# Design review: a nanobody on the helix-and-strand face of a DUF930 domain

The surface that the binder covers is mixed. One side is helical, with greasy side chains set among glutamines and acids. The other is a strand region with basic residues and an exposed tyrosine, edged by loops. The target is a DUF930 domain-containing protein from Hyphomicrobiales, and the binder is a nanobody (VHH). Structures and outcomes alike are computed, not measured: the binding effects are plausible, but they remain predictions.

Target sequence: MKYASCPFAAGFIYIIATTNVFAINALETQQLEQLDTQTRLEQRCDIEAMERLHKDTKWSPDKVLAYAYSDPKTGHHSIKAEGAAFRAKGKWYHLSYNCIAEDNHITIKSFDYKIGKLIPRKNWEKHYLVP

Starting binder sequence: QVQLQESGGGLVQAGGSLRLSCAASGNISSFDVAGWYRQAPGKEREFVASIALGHRTIYADSVKGRFTISRDNAKNTVYLQMNSLKPEDTAVYYCAVGAWGSSFLLGSYDYWGQGTQVTVSS

Co-folded model of the target and the binder:
């Protein structure tokens, strides 16, 4: 599978860093392996989102919620979370991400994301966003 | 600070049932996740189940279909209904709550209970 060449785009910046995928430690791997394969993929992808936001930006996220605004779309080894959210320093922000893993659902093949706008506090409760 | 107290453990024959309760001194609605872990002698503490504020649940594969986690935010209590118990379920069971990270990773929980013993005889 080949992705299209990178077109020039003004505006929002997609951060694509396939060579920067986070390798998890042995304890985290052992914990993930206790989960069924679909749940493992979901949890592994959320871990990758938090690590990438930490590594690529000055954000200090302490929570990622893949299904805040809509359920993620899943393939055999992939998750497209268009309605995700993350919390950093007591505020919630829109997030979308695309996550592809190897068959073991531990090793990430690719991960990209887009940070969206601040979520107004009045919308937090109905989307299960804890302050 | 929040204090957690488990109860409902004990001795039960294989195939039996137990219901564990975890009472919190603080408001558990202020935490994203609550969960149960267990530790048998000589083994690492392992994940059993977790429940998010929005009631989404995660189970370890070894207990799925037999155990049910629930929460009652009005009573500040988390429950673990354990059915079809097996001798390998013998362990000290710990309740935990947290606001950080993944809902199942051991390091994501900020407060832990003292533990309650569950013993399943064959």
């Amino acid at each position: 599978m080949k992705y299209a060449s990178c077109p020039f785009a003004a505006g929002f910046i997609y951060i694509i860093a396939t060579t920067n995928v986070f390798a998890i430690n042995a304890l985290e791997t052992q914990q993930l392996e206790q989960l069924d394969t679909q749940t493992r993929l979901e949890q592994r992808c959320d871990i990758e989102a938090m690590e990438r936001l930490h590594k690529d930006t000055k954000w200090s996220p302490d929570k990622v919620l893949a299904y805040a605004y809509s359920d993620p779309k899943t393939g055999h080894h992939s998750i497209k979370a268009e309605g995700a959210a993350f919390r950093a320093k007591g505020k919630w922000y829109h997030l979308s991400y695309n996550c592809i893993a190897e068959d073991n659902h531990i090793t990430i093949k690719s991960f990209d994301y887009k940070i969206g706008k601040l979520i107004p506090r009045k919308n937090w409760e109905k989307h299960y966003l804890v302050p | 600070q929040v204090q957690l107290q488990e109860s409902g453990g004990g001795l039960v024959q294989a195939g039996g049932s137990l219901r564990l309760s975890c009472a919190a001194s603080g408001n558990i609605s202020s935490f994203d996740v609550a969960g149960w872990y267990r530790q048998a002698p000589g083994k690492e503490r392992e994940f059993v189940a977790s429940i998010a504020l929005g009631h989404r649940t995660i189970y370890a594969d070894s207990v799925k279909g037999r155990f049910t986690i629930s929460r009652d935010n009005a009573k500040n209590t988390v429950y673990l209904q354990m059915n079809s118990l097996k001798p390998e379920d013998t362990a000290v069971y710990y309740c935990a709550v947290g606001a950080w990270g993944s809902s199942f990773l051991l390091g994501s929980y900020d407060y832990w209970g003292q533990g309650t013993q569950v013993t399943v005889s064959s």

Numbering runs sequentially along each chain, so it may differ from standard antibody schemes.

In the starting model, CDR3 does most of the work on the helices. Binder Phe104 sits among target Gln31, Leu32, Leu35 and Gln43, with binder Leu105 beside it against Glu28, Gln31 and Ile47. The backbones of binder Ala99 and Gly101 hydrogen-bond with target Arg87 and Asp62. CDR1 and CDR2 cover the strand side, around target Lys63, Tyr67 and Val130. Framework residue Lys64 of the binder forms a salt bridge with target Asp36.

## Trial 1: R56F

Arg56, in CDR2, lies against target Tyr67. The change swaps a long, charged side chain for an aromatic one.

The R56F variant is predicted to lose affinity for the target, by a wide margin. The reference stays as it is. The model gives no reliable placement for Phe56, so contacts cannot explain the result; the missing positive charge is one possible factor.

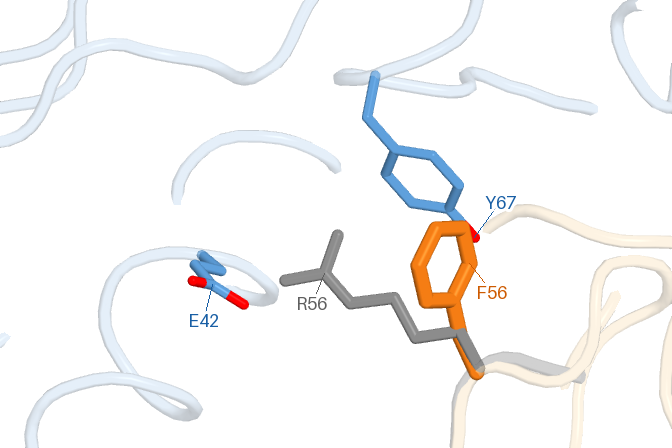
R56F near target Glu42 and Tyr67, with the variant laid onto the earlier pose; the old side chain is gray, the new one orange and the target's residues blue. Here and below, any dashes link polar atoms that lie close in one sampled model; the discussion ignores those that don't recur across predictions.

## Trial 2: D32E and G101D

Asp32, in CDR1, touches target Lys63 and Val130. Gly101, in CDR3, pairs backbone to backbone with target Asp62. One change lengthens an acid; the other adds one.

Of the two, the reference and the double variant, the better predicted binder is plainly the reference, which is kept. Glu32 forms a salt bridge with target Lys63 but no longer reaches Val130. Asp101 loses the backbone hydrogen bond and only grazes Val64. A new acid close to target Asp62 may be unfavorable, though the pair leaves the two effects unseparated.

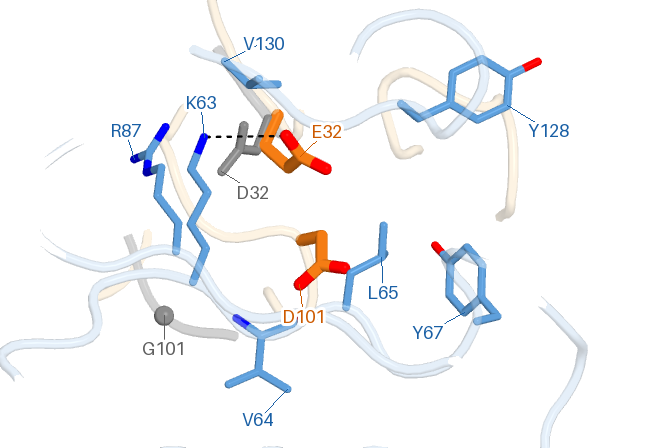
D32E and G101D near target Lys63, Val64, Leu65, Tyr67, Arg87, Tyr128 and Val130.

## Trial 3: R56L and F104L

Arg56 again starts against target Tyr67, while Phe104 of CDR3 sits among target Gln31, Leu32, Leu35 and Gln43. Both become leucine.

Annotation for the binder: R56L with F104L makes it bind the target much worse, as modelled. The reference is unchanged. Neither leucine has a dependable position in the model. The pair removes both a charge and an aromatic ring, and either loss could contribute.

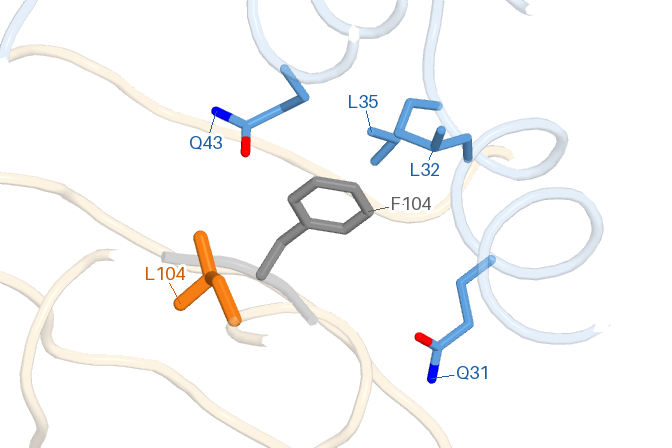
F104L near target Gln31, Leu32, Leu35 and Gln43.

## Trial 4: A52E

Ala52, in CDR2, makes only slight contact with target Tyr67. The change puts a longer, acidic side chain there.

The A52E variant is predicted to gain affinity for the target, and it becomes the new reference. Glu52 forms a salt bridge with target Lys63 and a hydrogen bond with Tyr67, and also rests against that tyrosine. Binder Leu105 gives up its contact with Ile47. An acid facing a lysine is a likely reason for the gain.

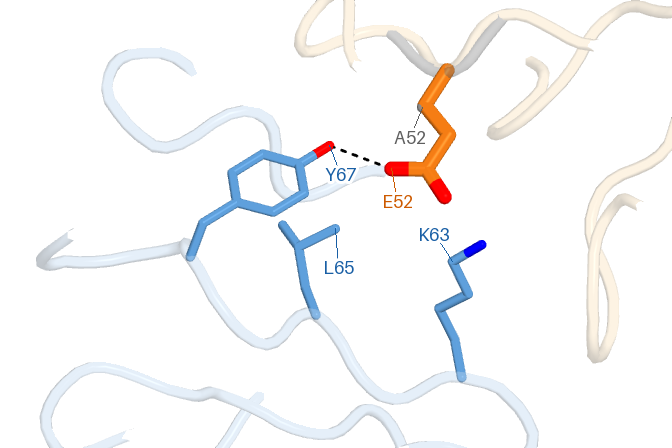
A52E near target Lys63, Leu65 and Tyr67, with the old binder laid onto the new pose.

## Trial 5: G54Y and Y59N

Both positions are in CDR2. Gly54 lightly touches target Tyr67 and Tyr128, and Tyr59 lightly touches Leu35. The first change adds a large aromatic side chain; the second removes one.

Of the two, the reference and the double variant, the better predicted binder is again the reference, by a plain margin, so Glu52 is carried forward without these changes. Tyr54 reaches target Glu125, Tyr128 and Val130, while Asn59 still makes only light contact with Leu35. Binder Leu53 gains contact with Val130, and Arg56 gains a salt bridge with Glu42. These added contacts do not explain the loss.

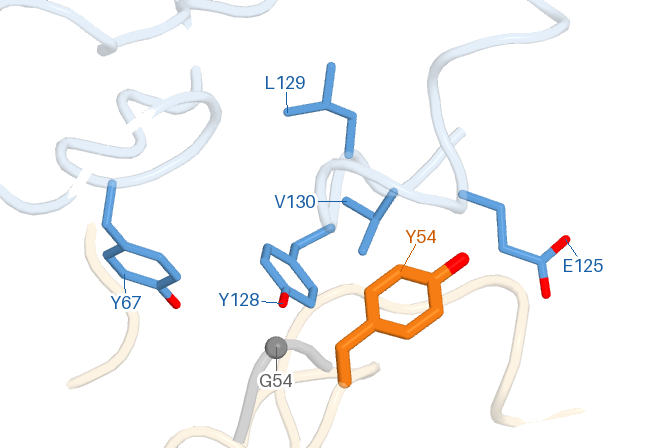
G54Y near target Tyr67, Glu125, Tyr128, Leu129 and Val130.

## Trial 6: E52Y and L106F

In the reference, Glu52 holds target Lys63 and Tyr67 as described above. Leu106, in CDR3, just reaches target Gln31. Both become aromatic.

Annotation for the binder: E52Y with L106F makes it bind the target far worse, by prediction. The reference stands. Neither new side chain is placed reliably. Removing the acid that faces target Lys63 is a plausible cost, but the share due to L106F is unknown.

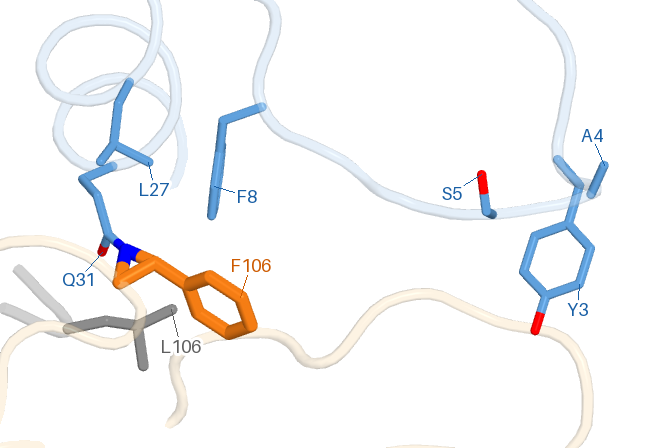
L106F near target Tyr3, Ala4, Ser5, Phe8, Leu27 and Gln31.

## Trial 7: R56F

This change now meets a reference that carries Glu52. Here Arg56 forms a salt bridge with target Asp46 as well as lying against Tyr67.

The R56F variant is expected to lose affinity for the target, plainly. The reference keeps its arginine. Phe56 rests on target Leu65, Tyr67 and Tyr128, and binder His55 gains contact with Tyr128. Against that, the salt bridge with Asp46 disappears, along with binder contacts from Asp32 to Lys63 and Ile58 to Thr39, and the hydrogen bond from Glu52 to Tyr67. The aromatic contact probably does not make up for the lost charge.

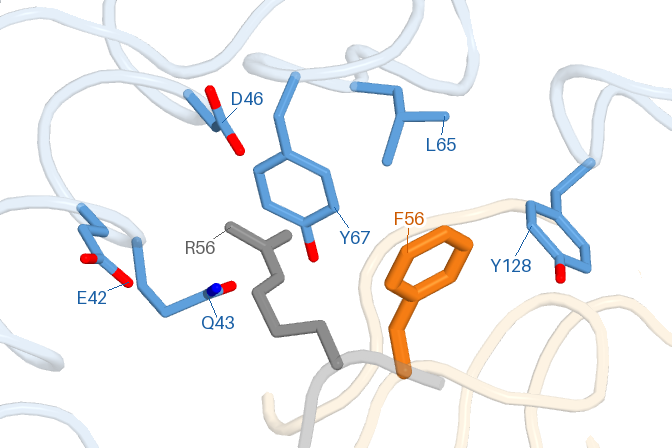
R56F near target Glu42, Gln43, Asp46, Leu65, Tyr67 and Tyr128.

## Trial 8: L53I

Leu53, in CDR2, lightly touches target Tyr128 and Val130. Isoleucine is equally greasy but branches closer to the backbone.

Of the two, the reference and the L53I variant, the better binder in the model is plainly the reference, and leucine stays. Ile53 settles against target Val130. That contact does not account for the loss; the different side-chain shape may matter.

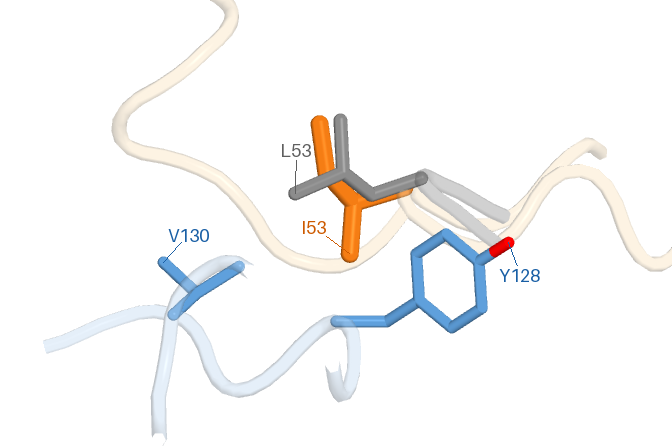
L53I near target Tyr128 and Val130.

## Trial 9: F104S

Phe104 now touches target Gln31, Leu32, Leu35, Gln43 and Ile47. Serine is small and polar.

Annotation for the binder: F104S makes it bind the target worse, a plain predicted loss. The reference retains Phe104. Ser104 has no lasting contact with the target, although binder Leu105 gains one with Leu32. The likely reason is the loss of a large greasy side chain from a largely greasy patch.

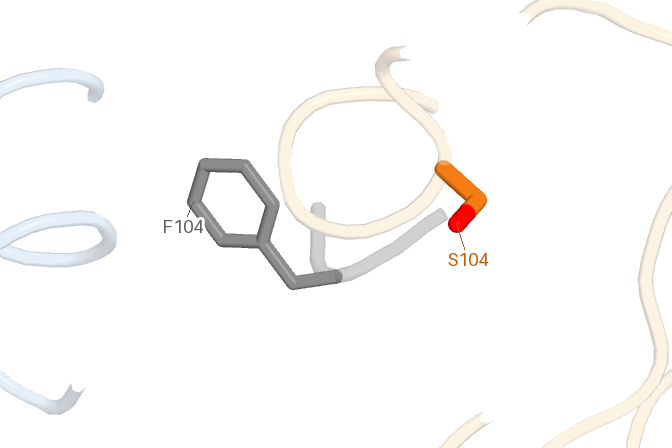
F104S with the old binder laid onto the new pose; no target residue is close enough to be drawn.

## Trial 10: D32Y

Asp32 touches target Lys63 and Val130, and in this reference it also forms a salt bridge with Arg87. Tyrosine is larger and uncharged.

The D32Y variant is predicted to lose a great deal of affinity for the target, and the reference is unchanged. Tyr32 instead touches target Leu65 and hydrogen-bonds with Tyr67. Elsewhere, binder Arg56 gains a salt bridge with Glu42, and Leu105 touches Ile47. None of this seems to replace a negative charge beside two basic residues.

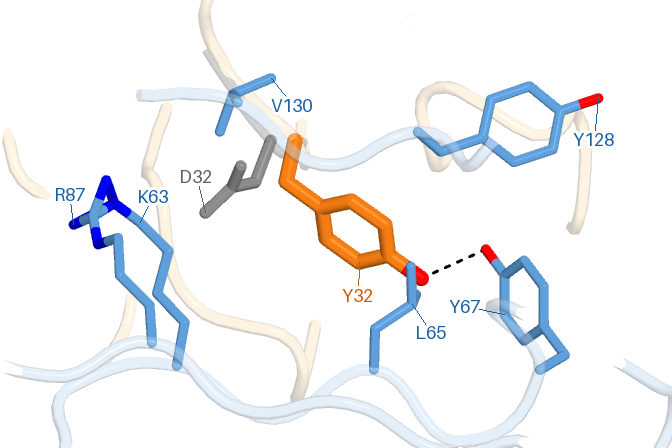
D32Y near target Lys63, Leu65, Tyr67, Arg87, Tyr128 and Val130.

## Trial 11: D32L and L105I

Asp32 has the same contacts as before, and Leu105 of CDR3 lies against target Glu28 and Gln31. One change removes a charge; the other only reshapes a greasy side chain.

Of the two, the reference and the double variant, the better predicted binder is the reference, by a wide margin, and it is retained. The new side chains have no trustworthy placement. Losing the acid at 32 is a reasonable suspect, but L105I is not tested apart from it.

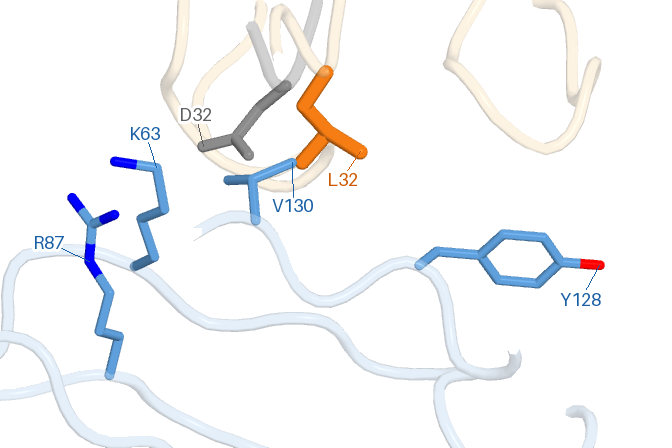
D32L near target Lys63, Arg87, Tyr128 and Val130.

## Trial 12: A99N and L105S

The backbone of Ala99 hydrogen-bonds with target Arg87, and Leu105 lies against Glu28 and Gln31. Both CDR3 positions become polar.

Annotation for the binder: A99N with L105S makes it bind the target better, according to the model. Both changes enter the reference. Asn99 keeps the backbone hydrogen bond, while Ser105 has only a slight contact with Gln31. The contacts do not explain the gain, nor does the pair show which change matters.

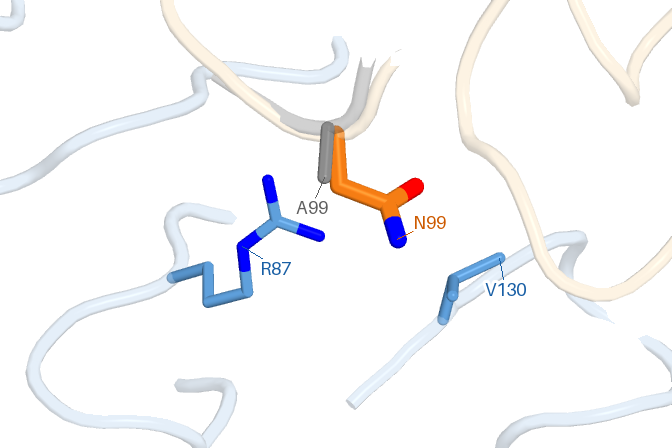
A99N near target Arg87 and Val130.

## Trial 13: R56F and S103V

Arg56 bridges to target Asp46 and rests on Tyr67. Ser103, in CDR3, hydrogen-bonds with target Lys63. Both polar side chains become greasy.

The double variant is predicted to lose affinity for the target, and heavily, so the reference is kept. Phe56 still rests on Tyr67, but Val103 merely brushes Gln43, and binder Leu53 leaves Tyr128. The loss of polar links to target Asp46 and Lys63 is the likely reason, with the two contributions unseparated.

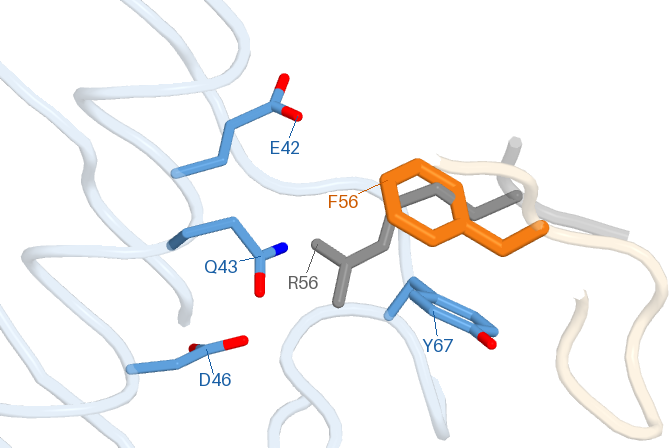
R56F near target Glu42, Gln43, Asp46 and Tyr67.

## Trial 14: G54N

Gly54 lightly touches target Tyr67 and Tyr128. Asparagine adds a modest polar side chain.

Of the two, the reference and the G54N variant, the better binder by prediction is the reference, by a wide margin; glycine remains. Asn54 makes firmer contact with target Tyr128, yet binder Arg56 loses its salt bridge with Asp46. That lost charge pairing may outweigh the new contact.

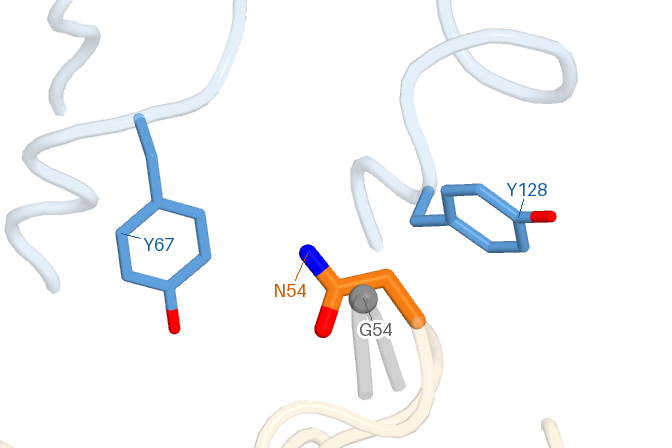
G54N near target Tyr67 and Tyr128.

## Trial 15: I58L and G101T

Ile58, in CDR2, touches target Leu35, Thr39 and Gln43. Gly101 keeps its backbone pairing with Asp62. One change reshapes a greasy side chain; the other adds bulk to a glycine.

Annotation for the binder: I58L with G101T makes it bind the target much worse, as computed. The reference does not change. Leu58 drops Leu35, and Thr101 loses the backbone hydrogen bond, only skimming Asp62. Binder Arg56 gains a salt bridge with Glu42. The added bulk at 101 may disturb the backbone pairing, though I58L could also contribute.

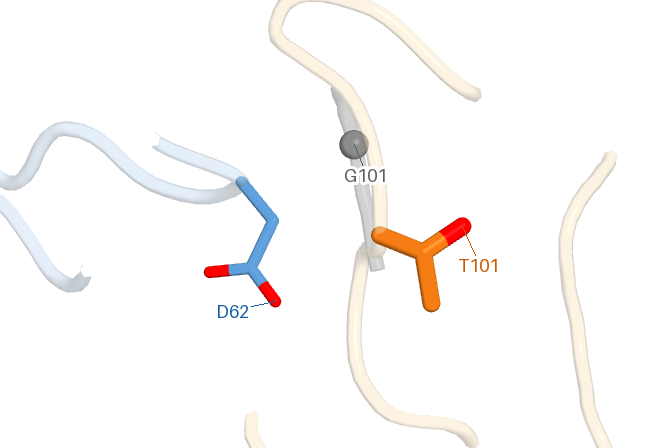
G101T near target Asp62.

## Trial 16: W100S and S105L

Trp100, in CDR3, lies against target Asp62, and Ser105 slightly touches Gln31. The first change replaces a large aromatic with a small polar residue; the second restores the starting leucine.

The double variant is predicted to gain affinity for the target, and it becomes the new reference. Ser100 still touches Asp62, Leu105 regains Glu28 and Gln31, and the backbone of binder Leu106 hydrogen-bonds with Gln31. The regained greasy contact may help, but the pair does not isolate either change.

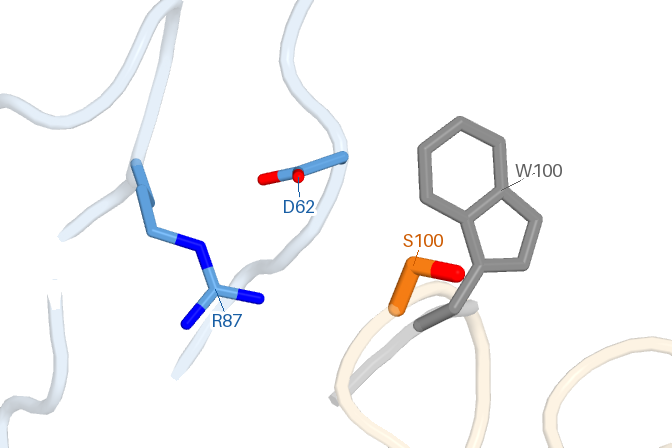
W100S near target Asp62 and Arg87.

## Trial 17: G54N and F104V

Gly54 has its usual light contacts with target Tyr67 and Tyr128. Phe104 spans Gln31, Leu32, Leu35, Gln43 and Ile47. Valine is greasy but much smaller.

Of the two, the reference and the double variant, the better predicted binder is plainly the reference, which is retained. Asn54 rests on Tyr128, while Val104 keeps only Leu35 and Gln43. Binder Ser102, Leu105 and Leu106 gain contacts with Gln43, Ile47 and Gln31. The Arg56 bridge to Asp46 and the Ser103 hydrogen bond with Lys63 are lost, and Lys64 no longer rests on Asp36. The smaller side chain at 104 probably fills less of the patch, but G54N confounds the comparison.

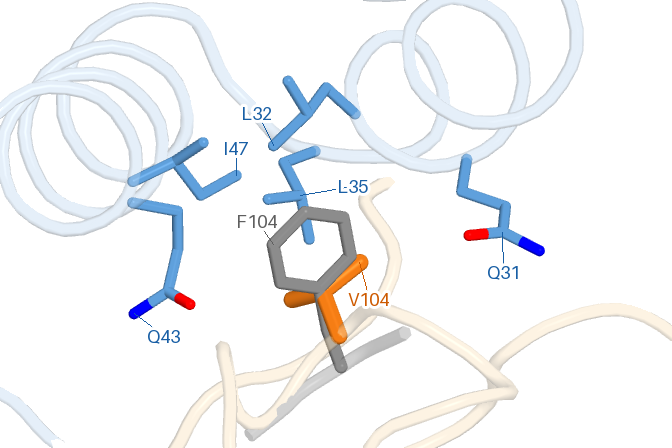
F104V near target Gln31, Leu32, Leu35, Gln43 and Ile47.

## Trial 18: G54N and S102I

Gly54 is as before, and Ser102 of CDR3 lightly touches target Gln43, Ile47 and Met50. Isoleucine adds greasy bulk there.

Annotation for the binder: G54N with S102I makes it bind the target worse, a plain predicted loss. The reference is kept. Ile102 gains firm contact with Gln43, Asp46, Ile47 and Met50, and Asn54 with Tyr128. Polar links disappear: binder Arg56 to Asp46, Ser103 to Lys63, and the Leu106 backbone to Gln31. Their loss may outweigh the greasy gain, with neither change isolated.

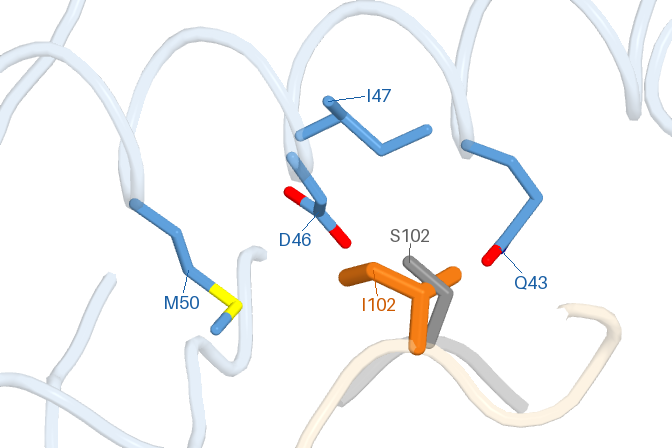
S102I near target Gln43, Asp46, Ile47 and Met50.

## The resulting design

The overall best is the reference from trial 16. It differs from the start by A52E, A99N and W100S, and is predicted to bind far better.

Final binder sequence: QVQLQESGGGLVQAGGSLRLSCAASGNISSFDVAGWYRQAPGKEREFVASIELGHRTIYADSVKGRFTISRDNAKNTVYLQMNSLKPEDTAVYYCAVGNSGSSFLLGSYDYWGQGTQVTVSS

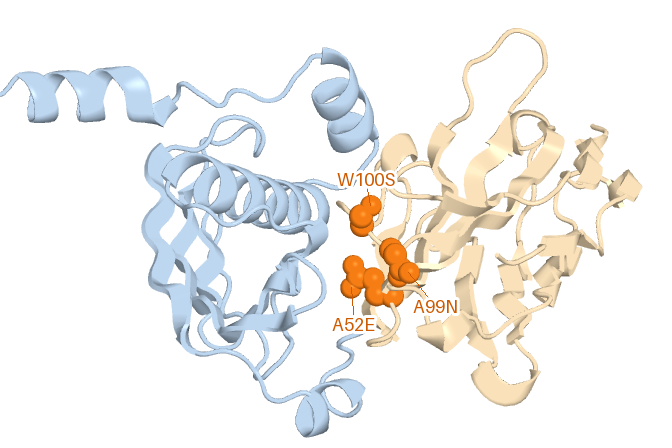
The whole final complex, with the target pale blue, the binder pale orange and the side chains that differ from the start shown as orange spheres.

## What this target wants from a binder

The predictions favor charge matching on the strand side. Binder position 32 wants an acid near target Lys63 and Arg87: tyrosine alone costs a lot, while glutamate is tested only alongside G101D. Position 52 also favors an acid, facing Lys63 and Tyr67. Position 56 wants arginine, which can pair with Asp46; phenylalanine loses there even when it touches more of the target.

On the helices, position 104 wants a large aromatic side chain. Serine alone is worse, and the smaller greasy replacements fare badly in pairs. Leucine at 105 suits the neighboring surface, but serine also appears in an improving pair, so the need is less certain. Position 53 favors leucine over isoleucine.

Glycine is the safer choice at 54, where asparagine alone is costly, and probably at 101, where both replacements lose the backbone link to Asp62 but always come with another change. Asn99 and Ser100 belong to the best design, though their separate effects remain unknown. Above all, the predictions advise against trading the polar links to Lys63, Arg87 and Asp46 for extra greasy or aromatic contact.